The target is an ECF-subfamily RNA polymerase sigma-70 factor from Desulfotruncus.

Target sequence: MPLMGKPLSQLYSPEEILDLLYNTGFRLTGSHRETTDLVLSAFDTLTGCEKIKFSTALKGLCSVYIKTAAKNLDQPLYRNNCSMGKVQEALLSLPHKERLVVVLREILGLDYDAISNMTDLEKKDVAKLLAIGRSCLVNQLLLIAEEPKRVVHSNN

Starting binder sequence: DIERLVRRNKRRFKEMQRNLIKFILRADEELQAAQGNGDDDDDDDDEFPEIVSVFEEEEEGFDEWFRERAEEIQRILARYYRRFRRR

Folding the sequences together gives this model.
């Protein structure tokens, strides 16, 4: 089933949940290390059933992400050490809450009610965060596409 | 099966990337329509290839990044399975 419009009530195997959470977490953090830690923590919130409801797993991931982001308010300026894709850099330029709601809405296809439930934010706050995040992300990605790249991917 | 894990995760990565591309292209169209005219110049298919190129560069690096963590990721699954297979 495609991610867009994927039913939140659908049950998945642990492997399928891992894939969904890992890719979501990577868009949120841009770091395989942080994503692995997020996914591990999210899996620890689950009750250990052989089939896992997507909404339960996703809510666990969002909860851990929000808590982790609150602890990392003083993140060092030394974050551009890794060579990341420009799309991921644009996502990382968003503040944590705006980034989260944009990922949930535009990548996972969740409606406002689902996002409100996943994040424990009121729907009006979700709408505000989404409007800000969408505008910033679109502008950054369009500016990146307009900038001339040296057309060379393999500049060592 | 690290290779199966990598292939499965790359498929999800591509699906999410396509969703983001669709969002950007549609948002750009809405912005141009809201600004009224100024669309008399050449149709800018240059923007579409450049945007796609940016996403393709991101895709090429994903496999290497994911493989570095594959053993830790498999341990997450193993840890989870141990929790309910032994009652």
């Amino acid at each position: 089933m495609p991610l867009m419009g994927k039913p939140l009530s659908q049950l998945y195997s642990p492997e399928e949940i891992l894939d969904l959470l890992y890719n979501t977490g990577f868009r949120l953090t841009g770091s395989h290390r942080e994503t692995t830690d997020l996914v591990l923590s999210a899996f620890d919130t689950l009750t250990g059933c052989e089939k896992i409801k997507f909404s339960t797993a996703l809510k666990g991931l969002c909860s851990v992400y929000i808590k982790t982001a609150a602890k990392n308010l003083d993140q060092p300026l030394y974050r551009n050490n890794c060579s990341m894709g420009k799309v991921q850099e644009a996502l990382l330029s968003l503040p944590h809450k705006e980034r989260l709601v944009v990922v949930l809405r535009e990548i996972l296809g969740l409606d406002y009610d689902a996002i409100s439930n996943m994040t424990d934010l009121e729907k009006k706050d979700v709408a505000k965060l989404l409007a800000i995040g969408r505008s910033c992300l679109v502008n950054q990605l369009l500016l990146i596409a307009e900038e001339p790249k040296r057309v060379v991917h393999s500049n060592n | 099966d690290i290779e199966r894990l990598v292939r499965r995760n790359k498929r999800r990565f591509k699906e999410m990337q396509r969703n983001l591309i669709k969002f950007i292209l549609r948002a750009d169209e809405e912005l141009q329509a809201a600004q009224g005219n100024g669309d008399d110049d050449d149709d800018d298919d240059d923007e579409f290839p450049e945007i796609v190129s940016v996403f393709e560069e991101e895709e090429e690096g994903f496999d290497e990044w994911f493989r570095e963590r594959a053993e830790e990721i498999q341990r997450i699954l193993a840890r989870y399975y141990r929790r309910f297979r032994r009652r």

The effect of each mutation was inferred from a model of the complex, so structures and outcomes alike were computed, not measured.

## Variant 1: R79Y

The mutation R79Y, in the binder's third helix, was predicted to be deleterious. Arg79 had formed a salt bridge with target Asp44. Tyrosine hydrogen-bonded to the same aspartate and rested against target Leu40, but these neutral contacts apparently did not replace the charge pair.

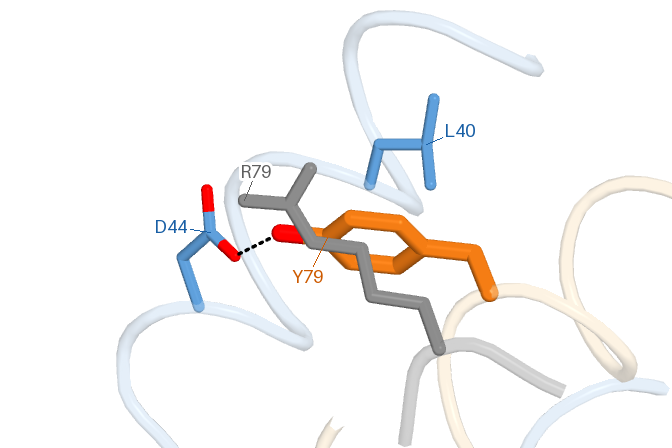
R79Y is shown with the old side chain in gray, the new one in orange, and target Leu40 and Asp44 in blue. These views use one predicted model apiece and draw its polar contacts as dashes; only those that persist from model to model count as bonds in the text.

## Variant 2: R83Y

One helical turn farther along, R83Y was computed to be strongly unfavorable. Arg83 had hydrogen-bonded to the backbone of target Phe43 and Leu46. A rigid ring may be poorly suited to that role, but the variant could not be placed reliably on the target, leaving its contacts unknown.

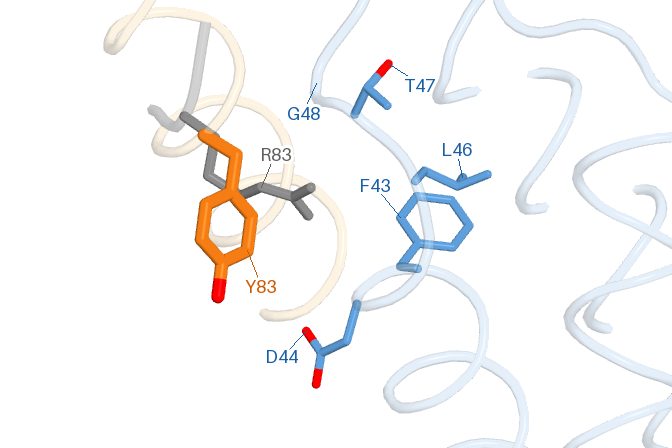
R83Y is shown near target Phe43, Leu46 and Thr47.

## Variant 3: R83M

Predicted affinity fell with R83M. Methionine only grazed target Leu46 and Thr47, and the backbone hydrogen bonds disappeared. Because methionine is long and flexible but has no side-chain donor, the result suggested that reach alone was insufficient.

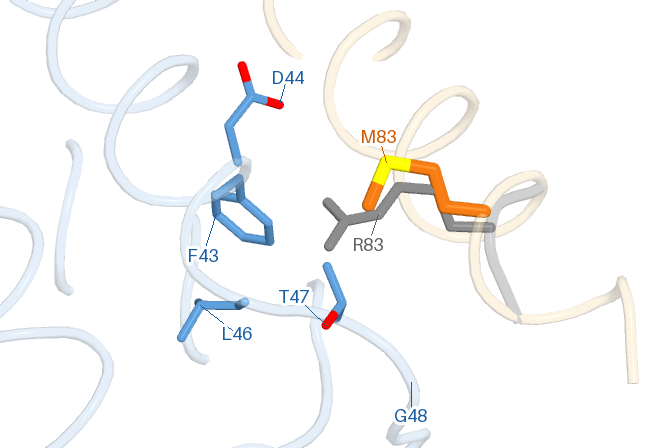
R83M appears beside target Phe43, Leu46 and Thr47.

## Variant 4: W65F

W65F, early in the third helix, was expected to hurt binding. Trp65 had lain against target Phe26, His32, Ser83 and Met84, and the smaller ring kept all but Ser83. Binder Asn9 also lost its hydrogen bond to target Asn23 as first-helix contacts rearranged, so the cost may not have been purely local.

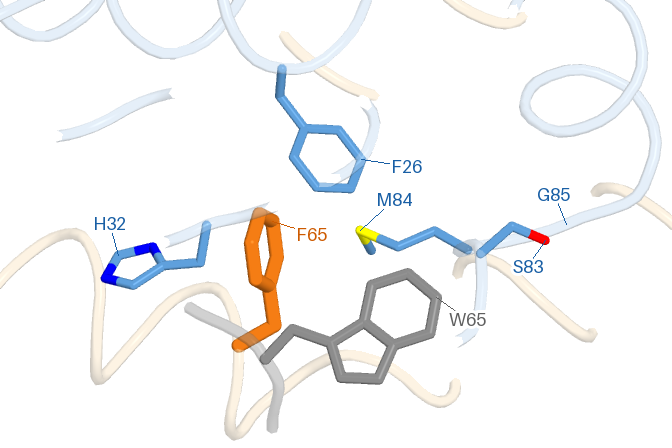
W65F is drawn among target Phe26, His32, Ser83 and Met84.

## Variant 5: N19H

In the first helix, N19H was predicted to destabilize the complex. Asn19 had both touched target Ile107 and hydrogen-bonded to its backbone. Histidine leaned on target Met4 instead, probably because its ring could not reproduce the bonding geometry of the compact amide.

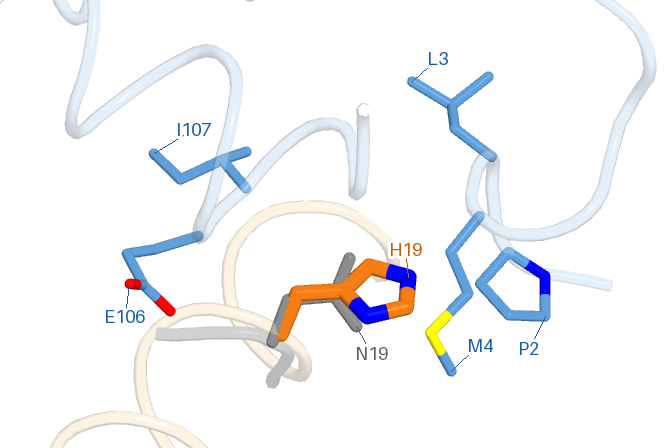
N19H is shown with target Met4 and Ile107.

## Variant 6: R83K

R83K was predicted to be neutral and was not retained. Lysine preserved the hydrogen bonds to the backbone of target Phe43 and Leu46 and added one to that of Asp44. Set beside tyrosine and methionine, it implied that this position needed a flexible, positively charged donor, a natural partner for backbone carbonyls at the end of a target helix.

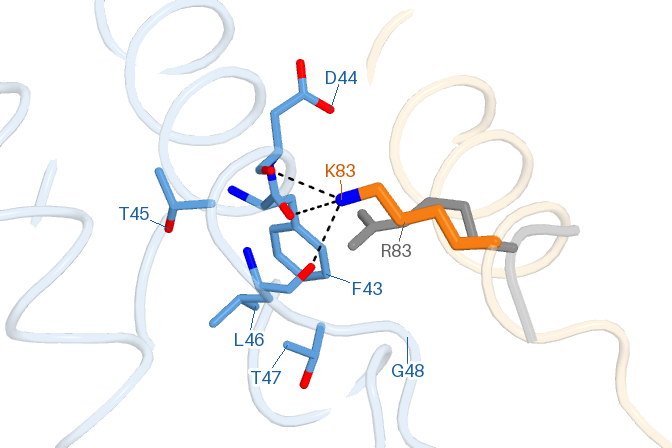
R83K is drawn beside target Phe43, Asp44 and Leu46.

## Variant 7: E57I

E57I, in the loop between the binder's second and third helices, was computed to be unfavorable. Glu57 had no persistent partner, and isoleucine merely brushed target Ser83. Meanwhile, binder Phe23 and Ala27 lost contact with target Val138, and binder Asp28 with target Leu142, suggesting an indirect cost to the first helix.

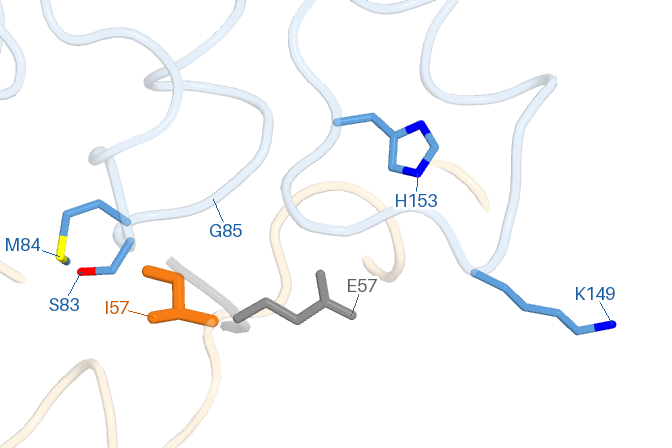
E57I appears near target Ser83, Met84 and Gly85.

## Variant 8: E57M

With E57M, predicted affinity again fell. Methionine reached target Val152, but packing shifted elsewhere: binder Leu31 gained contacts, while binder Ile24 and Ile51 parted from target Val138 and Ala145, respectively. Both hydrophobic replacements thus seemed to disturb more than they contributed.

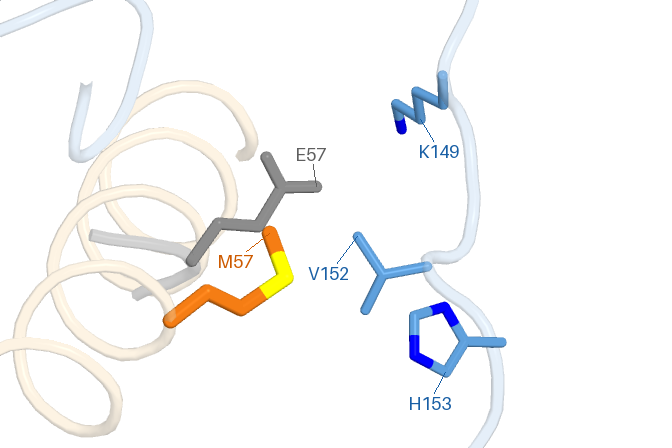
E57M is shown with target Lys149, Val152 and His153.

## Variant 9: I73L

The third-helix mutation I73L was predicted to be beneficial, and this variant became the working design. Leucine touched the same target residues as isoleucine, Leu18 and Tyr22. Moving the side-chain branch away from the backbone generally suits a helix and may have improved the fit. Along that helix, binder Glu72 gained contact with target Thr36 and binder Tyr80 with target Cys49, although some packing elsewhere was lost.

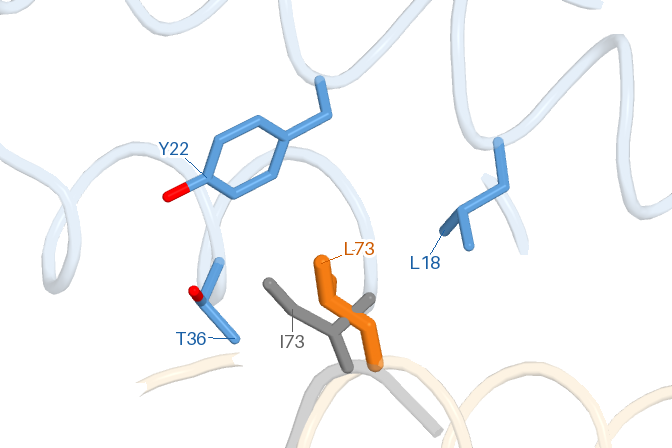
I73L is drawn with target Leu18, Tyr22 and Thr36.

## Variant 10: Q17M

Added to the new working design, Q17M was expected to hurt. In the first helix, Gln17 had scarcely reached target Arg27, whereas methionine settled against both Arg27 and Val87. Binder Phe13 lost its contact with target Phe26, but the contacts offered no clear explanation for the net loss.

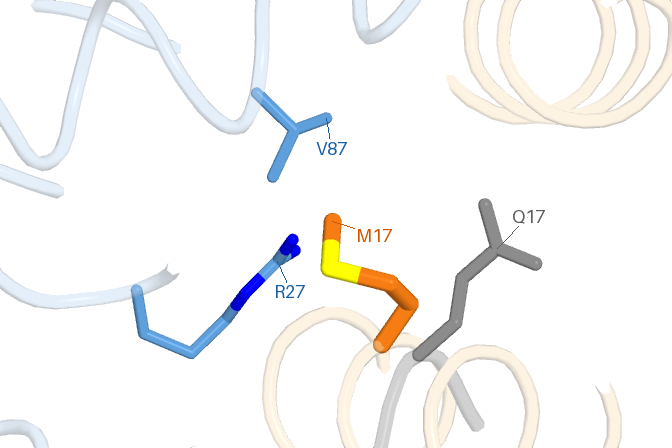
Q17M appears beside target Arg27 and Val87.

## Variant 11: I76W

I76W was predicted to destabilize the complex. Like isoleucine, tryptophan at this third-helix position met target Leu40 and Phe43. However, binder Arg79 lost its salt bridge to target Asp44, and binder Tyr80 its contact with target Leu46. The bulky indole probably fitted only at its neighbors' expense.

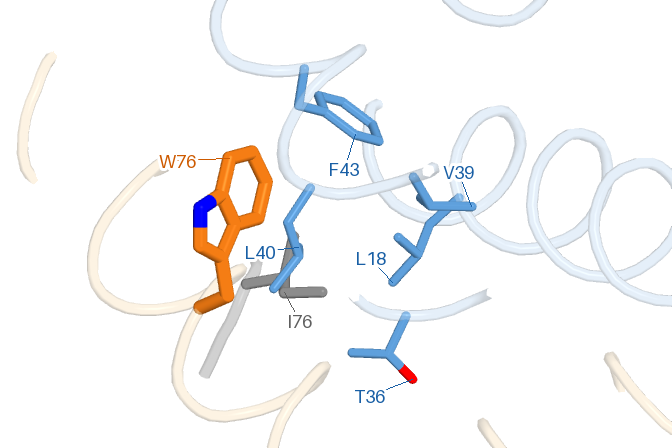
I76W is shown among target Leu18, Val39, Leu40 and Phe43.

## Variant 12: W65L

The computed effect of W65L was unfavorable. In the working design, Trp65 touched target His32, Ser83 and Met84; leucine kept His32 but exchanged the others for Cys82. Binder Asn9 also lost its hydrogen bond to target Asp19. As with phenylalanine, a wholly nonpolar replacement seemed a poor match.

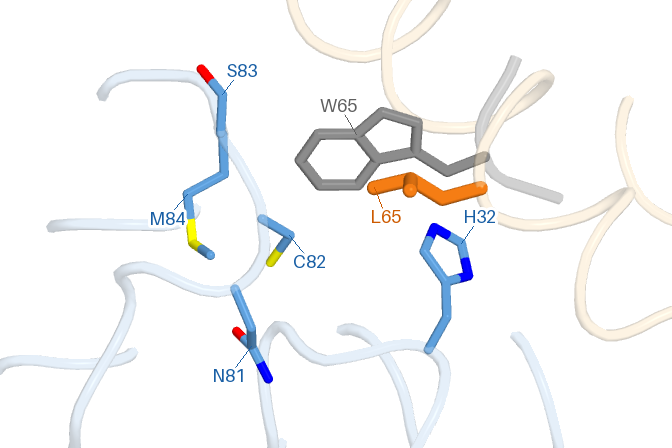
W65L is drawn with target His32, Cys82, Ser83 and Met84.

## Variant 13: I76T

Predicted affinity fell sharply with I76T. Threonine still touched target Leu40 and Phe43, so a change of partners could not explain the drop. More likely, it offered this hydrophobic patch less nonpolar surface and a hydroxyl that was costly to bury. Together with I76W, this pointed to a requirement for both moderate size and hydrophobicity.

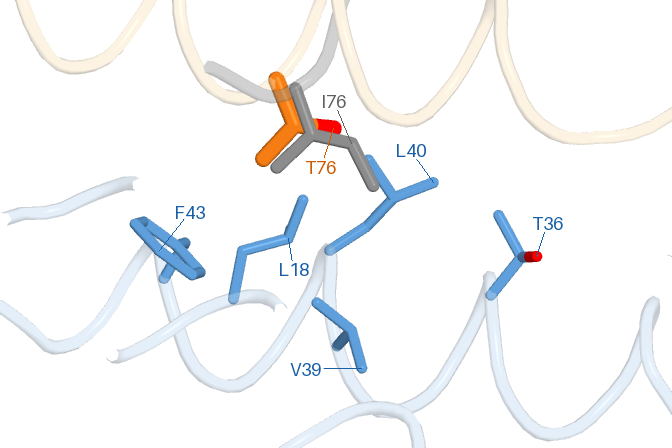
I76T appears among target Leu18, Val39, Leu40 and Phe43.

## Variant 14: E58D

The loop mutation E58D was predicted to stabilize the complex and joined I73L in the working design. Glu58 had formed a salt bridge with target Arg27. Aspartate gave this up, and its backbone hydrogen-bonded to the backbone of target Met84. The shorter side chain may have let the loop settle more favorably. Binder Arg12 and Glu15 also gained contact with target Met4, and binder Val54 with target Ala145.

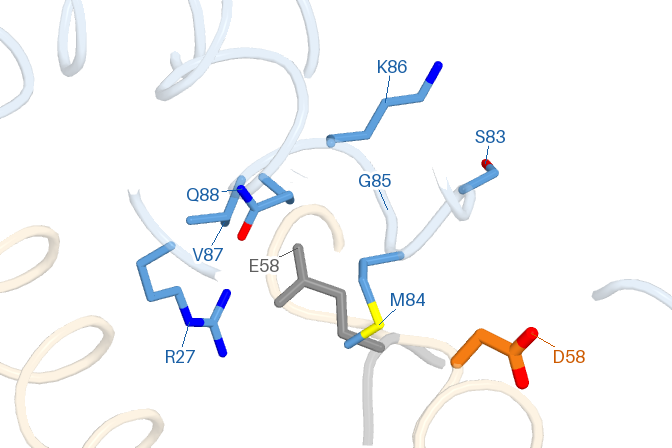
E58D is shown near target Arg27, Met84 and Gly85.

## Variant 15: W65H

W65H was expected to help and was carried forward. By this stage Trp65 touched target His32 and Cys82, and histidine retained only His32, so the contacts did not explain the gain. Unlike phenylalanine and leucine, histidine is polar, which might suit a partly exposed site. Those mutations, however, had been tried before E58D, making the comparison imperfect.

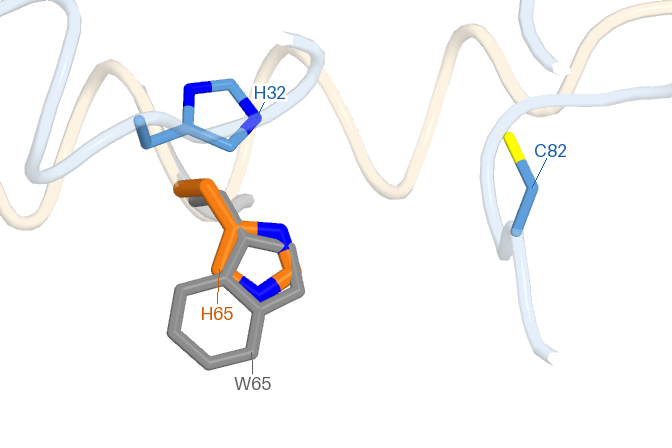
W65H is drawn beside target His32 and Cys82.

## Variant 16: E50A

In the second helix, E50A left predicted affinity essentially unchanged and was not adopted. Binder Glu50 had only skimmed target Lys149, while alanine rested against target Ala145. Gains and losses in first-helix contacts appeared to balance.

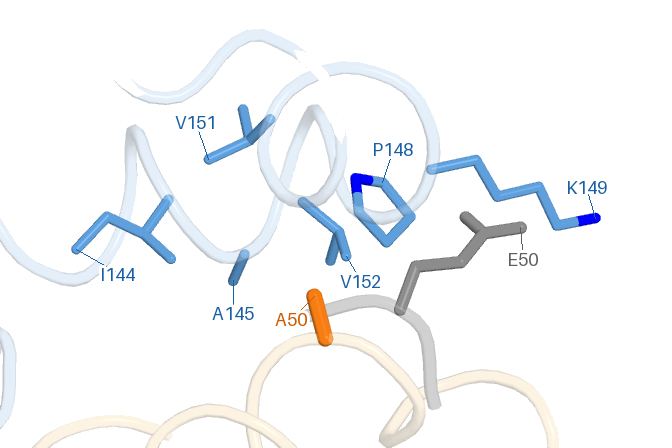
E50A appears with target Ile144, Ala145 and Lys149.

## Variant 17: E72R

E72R, in the third helix, was predicted to be strongly deleterious. Glu72 had touched target Thr36 and lain near the like charge of target Asp37. Arginine formed no salt bridge with that aspartate, instead hydrogen-bonding to Thr36 and contacting target His32. The binder's loop lost both the Asp58 backbone bond to target Met84 and a salt bridge that Glu57 had by then formed with target Arg27. Reversing the charge apparently unsettled the wider interface.

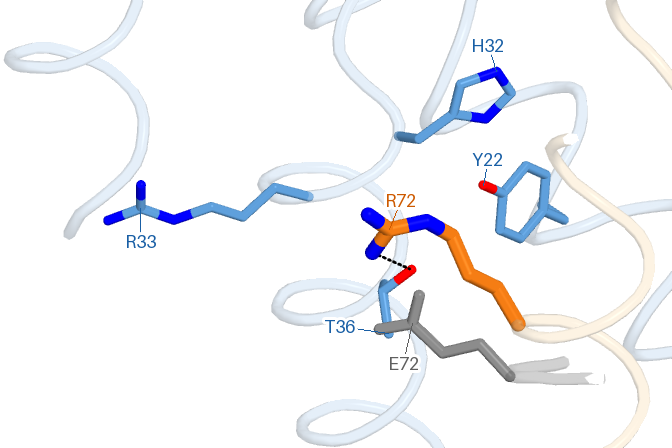
E72R is shown near target His32, Arg33 and Thr36, with the old binder superimposed on the new pose.

## What the predictions favored

The best design, E58D/W65H/I73L, was predicted to bind far better than the starting sequence, and its interface was modelled with confidence.

Final binder sequence: DIERLVRRNKRRFKEMQRNLIKFILRADEELQAAQGNGDDDDDDDDEFPEIVSVFEEDEEGFDEHFRERAEELQRILARYYRRFRRR

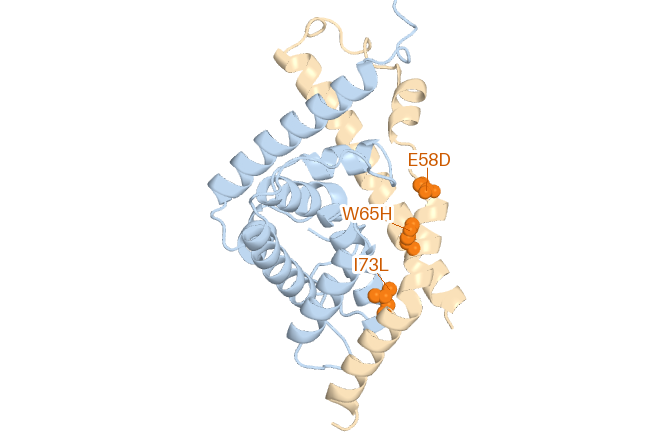
The final complex is shown with the target in pale blue, the binder in pale orange and the E58D/W65H/I73L side chains as orange spheres.

The predictions favored a third helix with medium-sized aliphatic side chains: Leu73 against target Leu18 and Tyr22, and Ile76 against target Leu40 and Phe43. Beyond these, they favored positively charged donors, with Arg79 facing target Asp44 and arginine or lysine at position 83 bonding to the target backbone. Binder Leu77, Tyr80, Tyr81 and Phe84 extended this face, and Met16, Leu20, Phe23 and Ile24 supplied first-helix packing, although none of these was varied.

Elsewhere on the binder, the preferred residues were polar: asparagine at 19 for the backbone of target Ile107, glutamate at 57, aspartate at 58 and, with that loop in place, histidine at 65. The predictions argued against hydrophobic replacements at 17 and 57, phenylalanine or leucine at 65, a bulky or small polar residue at 76, loss of charge at 79 or 83, and arginine at 72.